Substitutions in a nanobody against a LysR family regulator

The target is a LysR family transcriptional regulator from the Terrabacteria group.

Target sequence: MKAESATEGSSVLFRQLECFLAVARLGNLSRAAEEMFLTQPTLTARLKALEEEVGDELFVRTSRGMRLTDAGREFVPYAERVVGGFEEGRRRLEELRGATGDDF

Starting nanobody, numbered sequentially along the chain: EVQLVESGGGLVQAGGSLRLSCAASGSTSGLFYSRWYRQAPGKQRELVASIFFTSYIYYVDSVKGRFTISRDNAENTLYLQMNSLKPEDTAVYYCWDRFLFRRSKDYWGQGTQVTVSS

Backbone model:
Amino acid sequence: MKAESATEGSSVLFRQLECFLAVARLGNLSRAAEEMFLTQPTLTARLKALEEEVGDELFVRTSRGMRLTDAGREFVPYAERVVGGFEEGRRRLEELRGATGDDF
Amino acid sequence: EVQLVESGGGLVQAGGSLRLSCAASGSTSGLFYSRWYRQAPGKQRELVASIFFTSYIYYVDSVKGRFTISRDNAENTLYLQMNSLKPEDTAVYYCWDRFLFRRSKDYWGQGTQVTVSS
């Protein structure tokens, strides 16, 4: 079901963190947008919204692509904990359902 | 296309060390959410360790303090440093990666045998 407005913070924030990590990994907005099934303007808007939420710029745009700021570098491990924790939780639930690593 | 290839397995005496490598090729997004699994004869495949992106790391209790997972994103290679090996660590070890979030499918390596003699 479609979420209400952009004020539905938790689902929006999680996707912002995913976008942050994708751009941090790839260094390129266009590639990250493709891998996330987003338009580049949507990806950029999510990064900007995250930066407003945390109160600091996390990337700078350079001629060579997107580069983490000092704040961005400091934020990476915390974003990883949120997103990585979710992924490990999903893995554990799949394991409990009897998945043995070949049901995918 | 996308391939994960393990290496570094072998026969080692108890107390010894091995370093496993898993090289990824053919991926445009590179290693991102990586795991090592192992499977002993007659047993189910089990998680050994995982690393999400750079530093979110998990180890099963039986290897904690002895094994270290790491990844070199520039070389697109996952590692497992295995110290203080025990006969119970004998298994085929597999690397796994999903590369990026919900778009990517899971990829498995072919496995590398680790045998620890007493």

Every structure and binding outcome here is computed, not measured.

Q: Round 1 changes the nanobody's Gly30 to Asp in CDR1 and Tyr58 to Asn in CDR2. What happens?

A: The pair is predicted to be neutral, so the starting design remains the reference. Where glycine only grazes target Arg25, Asp30 rests against it and forms a salt bridge with target Arg31. However, binder Thr28 loses its backbone hydrogen bond to that same Arg31, which may cancel the gain. Position 58 stays peripheral.

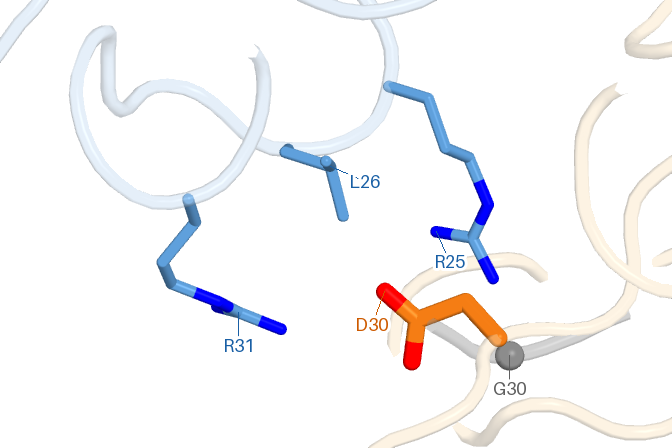
Gly30 to Asp near target Arg25, Leu26 and Arg31, with the old side chain gray, the new one orange and target residues blue. Only one of the repeated predictions is pictured each time, with dashes for its possible hydrogen bonds; the text goes by what most predictions agree on, which may be fewer bonds.

Q: What about Thr54 to Val, Tyr56 to Asn and Tyr58 to Asp, all in CDR2?

A: Predicted binding is far weaker, and the nanobody cannot be placed reliably. In the reference, Thr54 hydrogen-bonds to target Glu80, while Tyr56 lies along the target helix over Glu80, Arg81, Gly84 and Gly85. Valine lacks the hydroxyl and asparagine the broad ring, so either loss could matter.

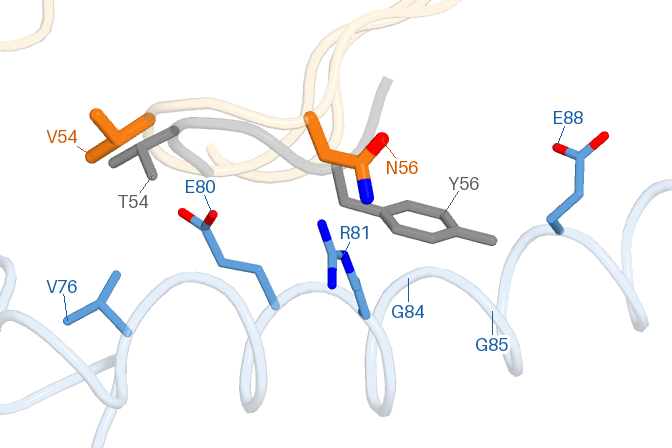
Tyr56 to Asn and Thr54 to Val around target Glu80, Arg81, Gly84 and Gly85.

Q: How does CDR2 take Phe53 to Gly, Tyr56 to Phe and Tyr58 to Asn?

A: These substitutions are predicted to improve binding, and the variant becomes the reference. Phe56 keeps the ring against the same target residues and also reaches Glu88, though the backbone hydrogen bond to Glu80 goes. Gly53 gives up phenylalanine's contacts with target Leu21, Ala24, Arg25 and Val76, and Asn58 hardly engages. The contacts do not readily explain the gain, and no single substitution can claim it.

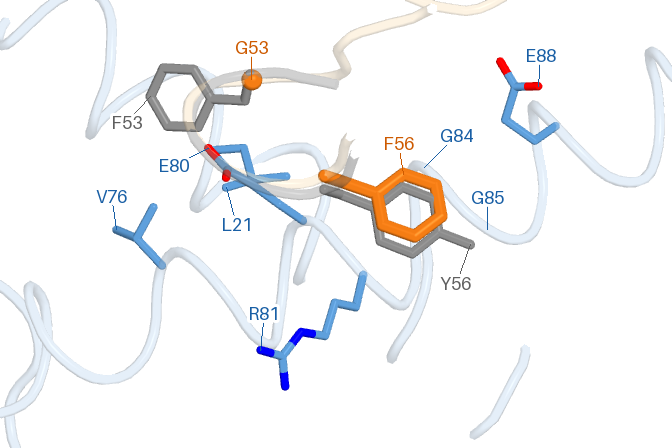
Tyr56 to Phe and Phe53 to Gly, with target Leu21, Val76, Glu80, Gly84 and Glu88.

Q: What follows from Tyr33 to His in CDR1, with Phe52 to Asn and Thr54 to Tyr in CDR2?

A: The calculation strongly disfavors them and yields no dependable complex. The reference's Tyr33 leans on target Glu87 and Glu88, hydrogen-bonding to the latter, and Phe52 covers target Glu80, Val83 and Gly84. Smaller polar side chains probably leave this surface uncovered, while tyrosine at 54 may crowd Glu80.

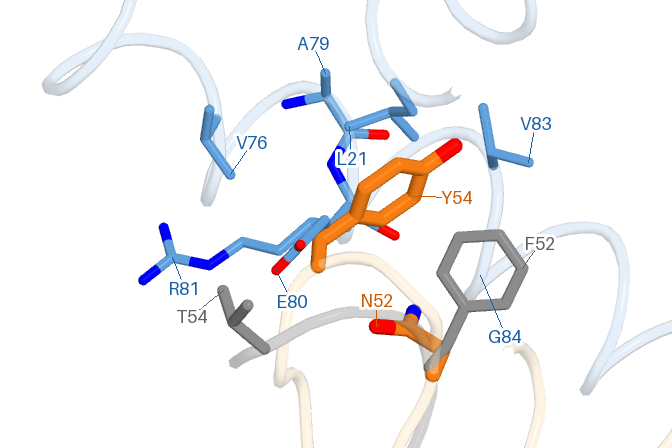
Thr54 to Tyr and Phe52 to Asn, laid onto the reference pose near target Glu80, Val83 and Gly84.

Q: And Ser55 to Ala in CDR2, with Phe101 to Asp in CDR3?

A: Expected affinity drops sharply, with no trustworthy binding position. Alanine cannot make Ser55's side-chain hydrogen bond to target Glu80. Phe101 normally sits against target Glu18, Leu21, Ala22 and Met36, a largely greasy patch with an acidic edge, where aspartate is likely a poor fit.

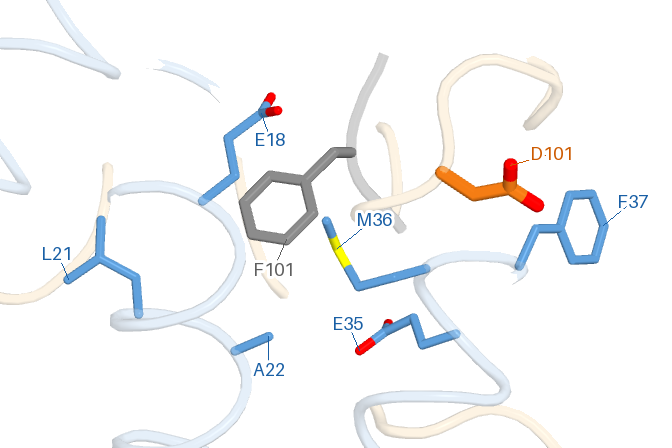
Phe101 to Asp beside target Glu18, Leu21, Ala22 and Met36.

Q: Round 6 changes Phe32 to Trp and Arg35 to Pro in CDR1. How does it fare?

A: It is predicted to be highly deleterious. Trp32 extends beyond target Arg25 to Leu21 and Ala22, but Pro35 gives up arginine's salt bridge to target Glu88 and its contact with Arg91. Binder Leu31 also loses its backbone hydrogen bond to Arg25, and Phe101 loses part of its patch. New links from binder Tyr33 to target Arg91 and binder Arg98 to target Glu94 apparently do not compensate.

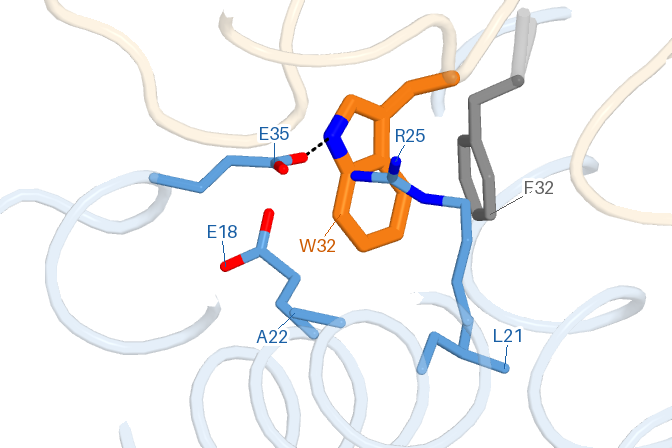
Phe32 to Trp near target Leu21, Ala22 and Arg25.

Q: What comes of Phe52 to Asn and Ser55 to Asp in CDR2, plus Arg102 to Trp in CDR3?

A: Predicted binding is much weaker, and the placement is uncertain. Arg102 has no stable target contact to lose. Likelier causes are removing the Phe52 ring from target Val83 and Gly84, and putting a negative charge where Ser55 hydrogen-bonds to the target's acidic Glu80.

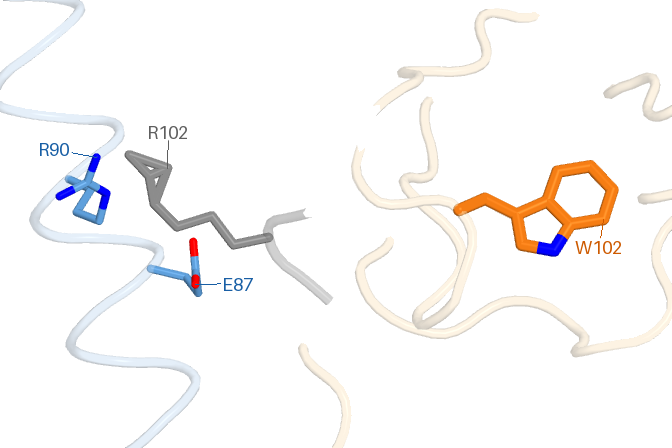
Arg102 to Trp, laid onto the reference pose, with target Glu87 and Arg90.

Q: What if Phe32 goes to His, Tyr33 to Arg and Thr54 to Val?

A: The set is expected to reduce affinity greatly, and no convincing complex emerges. It alters the ring against target Arg25, the ring against Glu87 and Glu88, and the hydroxyl bonded to Glu80. Arginine might seem suited to those glutamates, but any charge benefit is not enough in this combination.

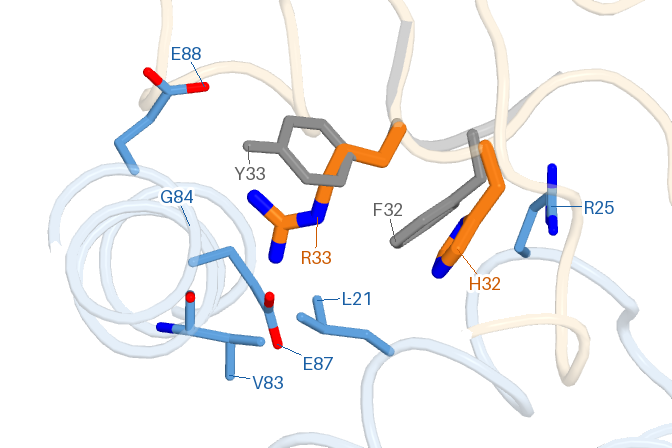
Phe32 to His and Tyr33 to Arg, laid onto the reference pose near target Arg25, Glu87 and Glu88.

Q: How about Tyr33 to Glu, with Leu100 to Ile and Phe101 to Leu in CDR3?

A: This is predicted to impair binding severely. Glu33 trades tyrosine's contacts for probable repulsion from target Glu87. Ile100 gains contact with target Ala22, but Leu101 only brushes Met36. The hydrogen bond from binder Ser50 to target Glu88 and the salt bridge from binder Arg98 to target Glu87 also disappear.

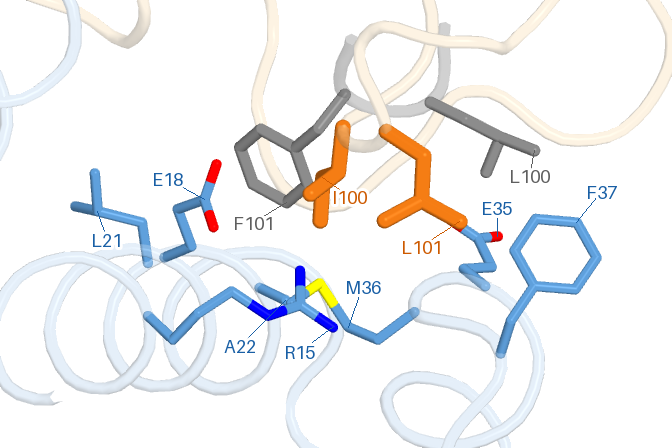
Phe101 to Leu and Leu100 to Ile around target Glu18, Leu21, Ala22 and Met36.

Q: Round 10 combines Thr54 to Val, Phe56 to Asn and, in CDR3, Arg98 to Glu. What is the result?

A: It is heavily disfavored by the calculation, which finds no reliable arrangement. Two of these positions receive the same residues as in round 2, again removing a hydroxyl and a ring. Glu98 also reverses the charge that pairs with target Glu87, presumably turning attraction into repulsion.

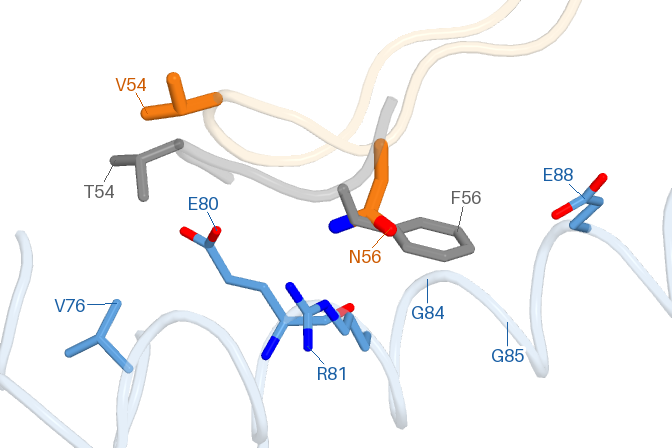
Phe56 to Asn and Thr54 to Val near target Glu80, Arg81, Gly84 and Glu88.

Q: What do Ser29 to Ala and Gly30 to Ile in CDR1 do alongside Ser50 to Pro in CDR2?

A: Predicted binding is weaker. Ala29 and Ile30 make backbone hydrogen bonds to target Glu35, and Ile30 nestles against Arg25 and Leu26, but proline cannot keep Ser50's hydrogen bond to Glu88. The nanobody shifts: its Tyr33 swaps a hydrogen bond with target Glu88 for one with Glu18, its Phe32 leaves Arg25, and its Thr54 loses a hydrogen bond to Glu80. The gains seem not to cover these losses.

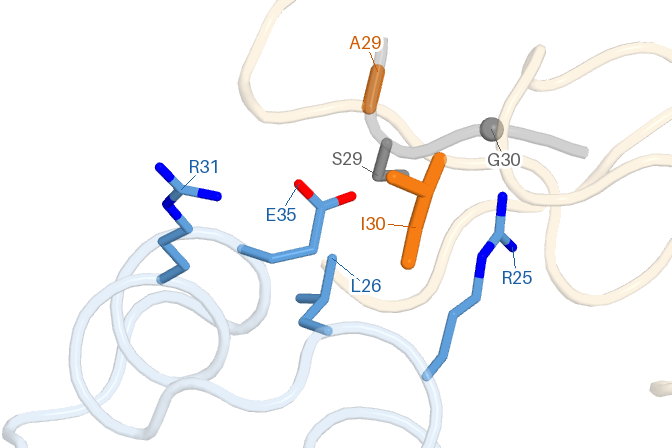
Gly30 to Ile and Ser29 to Ala beside target Arg25, Leu26, Arg31 and Glu35.

Q: What is the effect of Ser29 to Glu, Ser55 to Asn and, in CDR3, Phe99 to Val?

A: Predicted binding is essentially unchanged, and the reference stays. Glu29 forms a salt bridge with target Arg31 but also approaches the like-charged Glu35. Asn55 preserves serine's hydrogen bonds to target Glu80 and adds contact with Pro77, while Val99 just skims Arg25. Binder Leu31 and Thr54 lose hydrogen bonds to Arg25 and Glu80 respectively, plausibly evening things out.

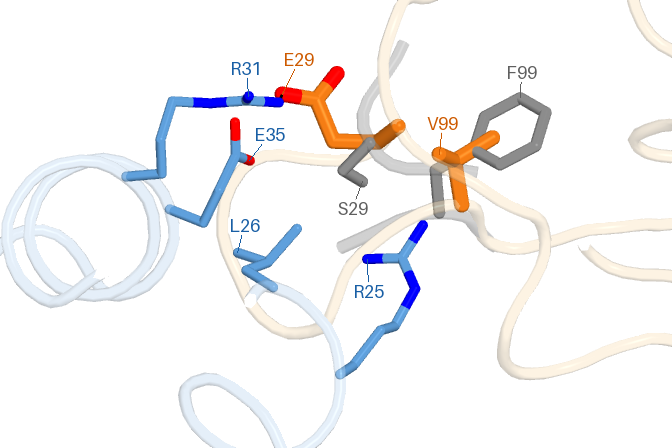
Ser29 to Glu and Phe99 to Val with target Arg25, Leu26, Arg31 and Glu35.

Q: And Ser29 to Glu paired with Ser50 to Arg?

A: The pair is predicted to be very deleterious, leaving the binding position unresolved. Since Glu29 is tolerated in round 12, suspicion falls on Arg50. Serine hydrogen-bonds to target Glu88 at short range, and arginine may be too bulky there despite its complementary charge.

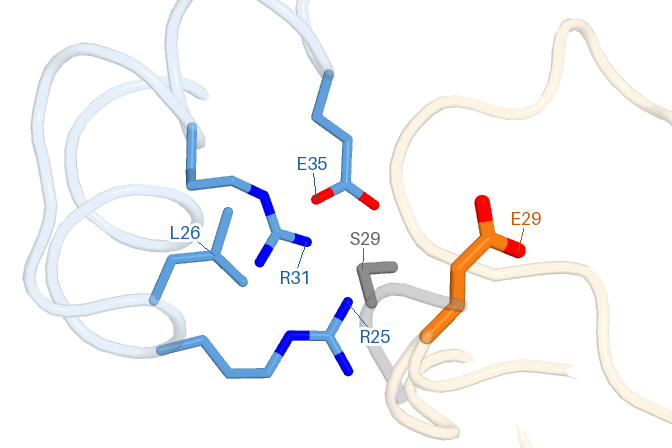
Ser29 to Glu, laid onto the reference pose near target Arg25, Arg31 and Glu35.

Q: Round 14 changes Gly30 to Asp and Thr54 to Asn. What does that do?

A: It is expected to enhance affinity, and this variant becomes the reference. Asp30 only lightly contacts target Arg25 and Leu26, without the salt bridge of round 1. Asn54 keeps the backbone hydrogen bond to target Glu80 but drops threonine's side-chain one, so that hydroxyl appears dispensable after all. These contacts do not account for the improvement.

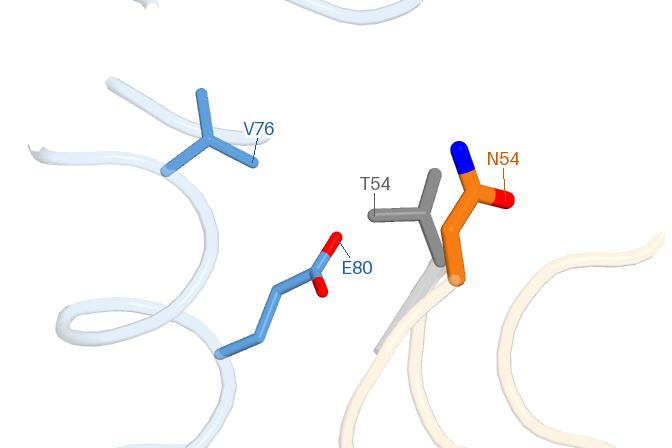
Thr54 to Asn beside target Val76 and Glu80.

Q: What happens with Ser29 to Asn and Phe56 to Gln?

A: Predicted binding falls steeply, and no credible complex forms. Ser29 makes only glancing contact with target Glu35, whereas Phe56 spans target Arg81, Gly84, Gly85 and Glu88. The glycines leave a flat stretch of helix that probably suits a ring better than a flexible amide.

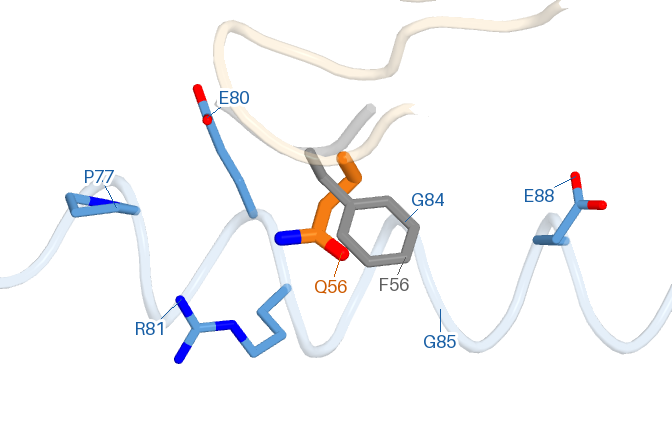
Phe56 to Gln over target Arg81, Gly84, Gly85 and Glu88.

Q: What about returning Asp30 to Gly while changing Phe56 to Asn?

A: The calculation strongly disfavors this and cannot settle on a placement. Gly30 is present in both earlier references, so losing the Phe56 ring from the target's glycine patch is the likelier cause. Every variant with an amide at 56 fares this way.

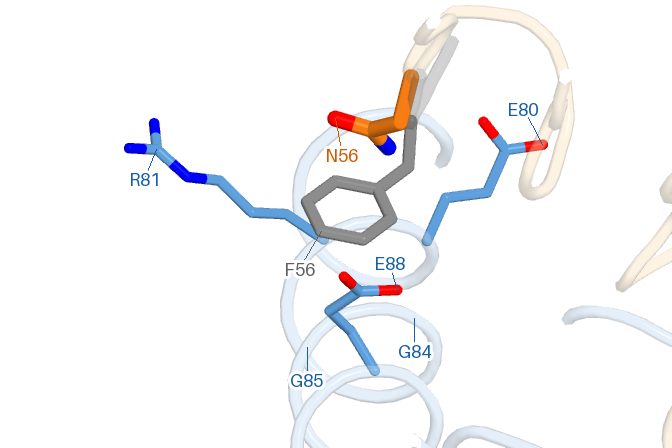
Phe56 to Asn against target Arg81, Gly84, Gly85 and Glu88.

Q: How do Arg35 to Gln, Asn54 to Arg and Arg98 to Ala perform?

A: Expected affinity is greatly reduced, with no dependable model of the complex. The substitutions remove the salt bridges from binder Arg35 to target Glu88 and from binder Arg98 to target Glu87. Any relief of repulsion from target Arg91 and Arg90 seems insufficient, and the long Arg54 may also disturb the loop at Glu80.

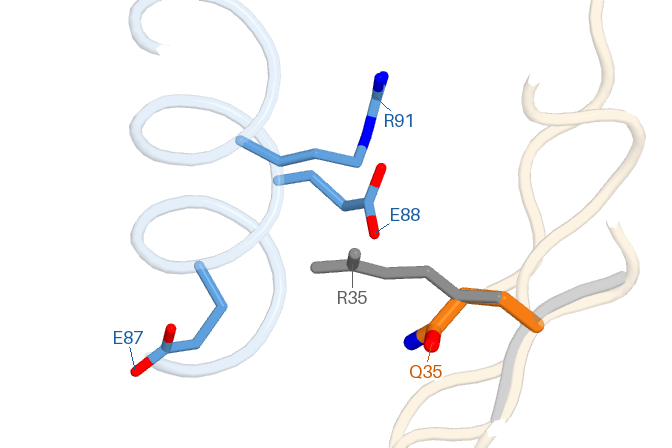
Arg35 to Gln, laid onto the reference pose near target Glu87, Glu88 and Arg91.

Q: What results from Phe32 to Ser, Tyr33 to Thr and, in CDR3, Arg103 to Gly?

A: They are predicted to impair binding badly. Ser32 loses hold of target Arg25, Thr33 scarcely reaches Glu87, and position 103 has no lasting contact either way. Binder Arg35 and Ser50 lose their bonds to target Glu88, and binder Leu31 gains contact with target Leu21 but loses its bond to Arg25. The two rings may therefore help seat their neighbors.

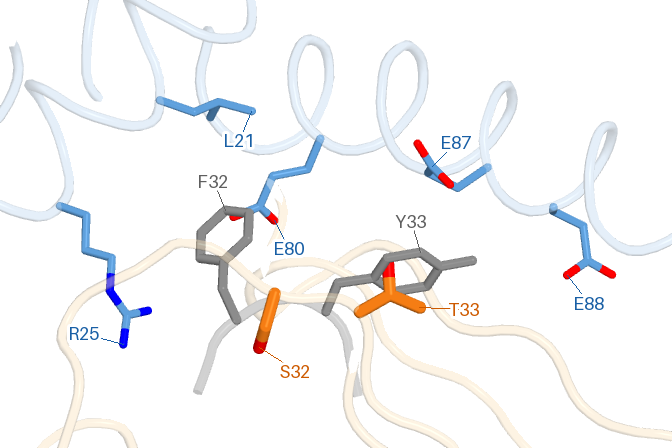
Tyr33 to Thr and Phe32 to Ser with target Leu21, Arg25, Glu87 and Glu88.

Q: What do Asn54 to His, Asn58 to Ser and Phe101 to Lys bring?

A: Predicted binding is far weaker, and the nanobody's position is unreliable. Asn58 is marginal to the interface, but lysine puts a charge where Phe101 meets the nonpolar target residues Ala22 and Met36. His54 could also upset the backbone hydrogen bond to target Glu80.

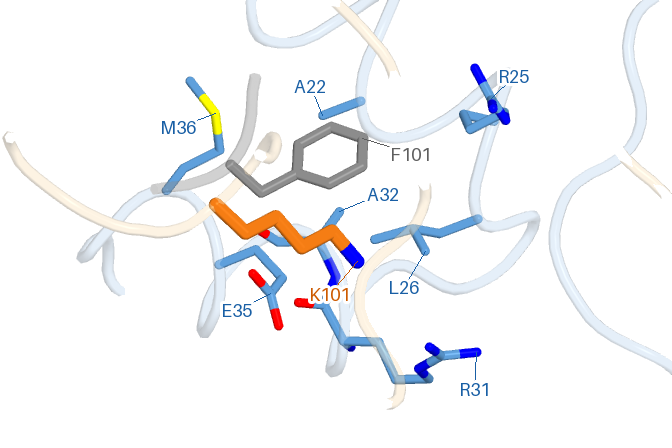
Phe101 to Lys, laid onto the reference pose near target Ala22, Glu35 and Met36.

The best design is the reference from round 14, carrying Gly30 to Asp, Phe53 to Gly, Thr54 to Asn, Tyr56 to Phe and Tyr58 to Asn. Its predicted binding is far stronger than the starting nanobody's, though the modelled interface is only moderately confident.

Final sequence: EVQLVESGGGLVQAGGSLRLSCAASGSTSDLFYSRWYRQAPGKQRELVASIFGNSFINYVDSVKGRFTISRDNAENTLYLQMNSLKPEDTAVYYCWDRFLFRRSKDYWGQGTQVTVSS

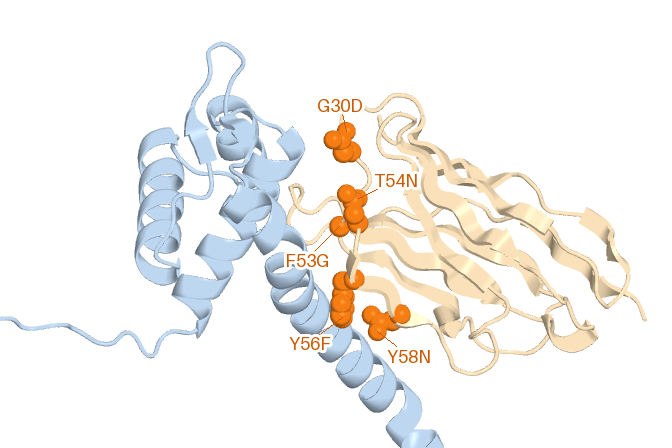
The final complex, with the target pale blue, the binder pale orange and side chains that differ from the start as orange spheres.

So what does this target want? Substitutions always come in groups here, so the role of each position is an inference. The predictions favor aromatic rings at five binder positions: Phe32 against target Arg25, Tyr33 against Glu87 and Glu88, Phe52 over Leu21, Val83 and Gly84, Phe56 over Gly84 and Gly85, and Phe101 against Ala22 and Met36. The ring at 53 can go.

They also favor partners for the target's glutamates: binder Arg98 for Glu87, Arg35 and a small Ser50 for Glu88, and compact polar residues at 54 (Asn or Thr) and 55 (Ser or Asn) for Glu80. Binder positions 29, 30 and 58 look more forgiving, although variants adding a salt bridge to target Arg31 show no net predicted gain.

The calculations argue against swapping the five rings for small or charged side chains, placing acids next to target Glu80 or Glu87, removing the arginines at 35 and 98, putting bulky residues at 50 or 54, and introducing proline at 35 or 50.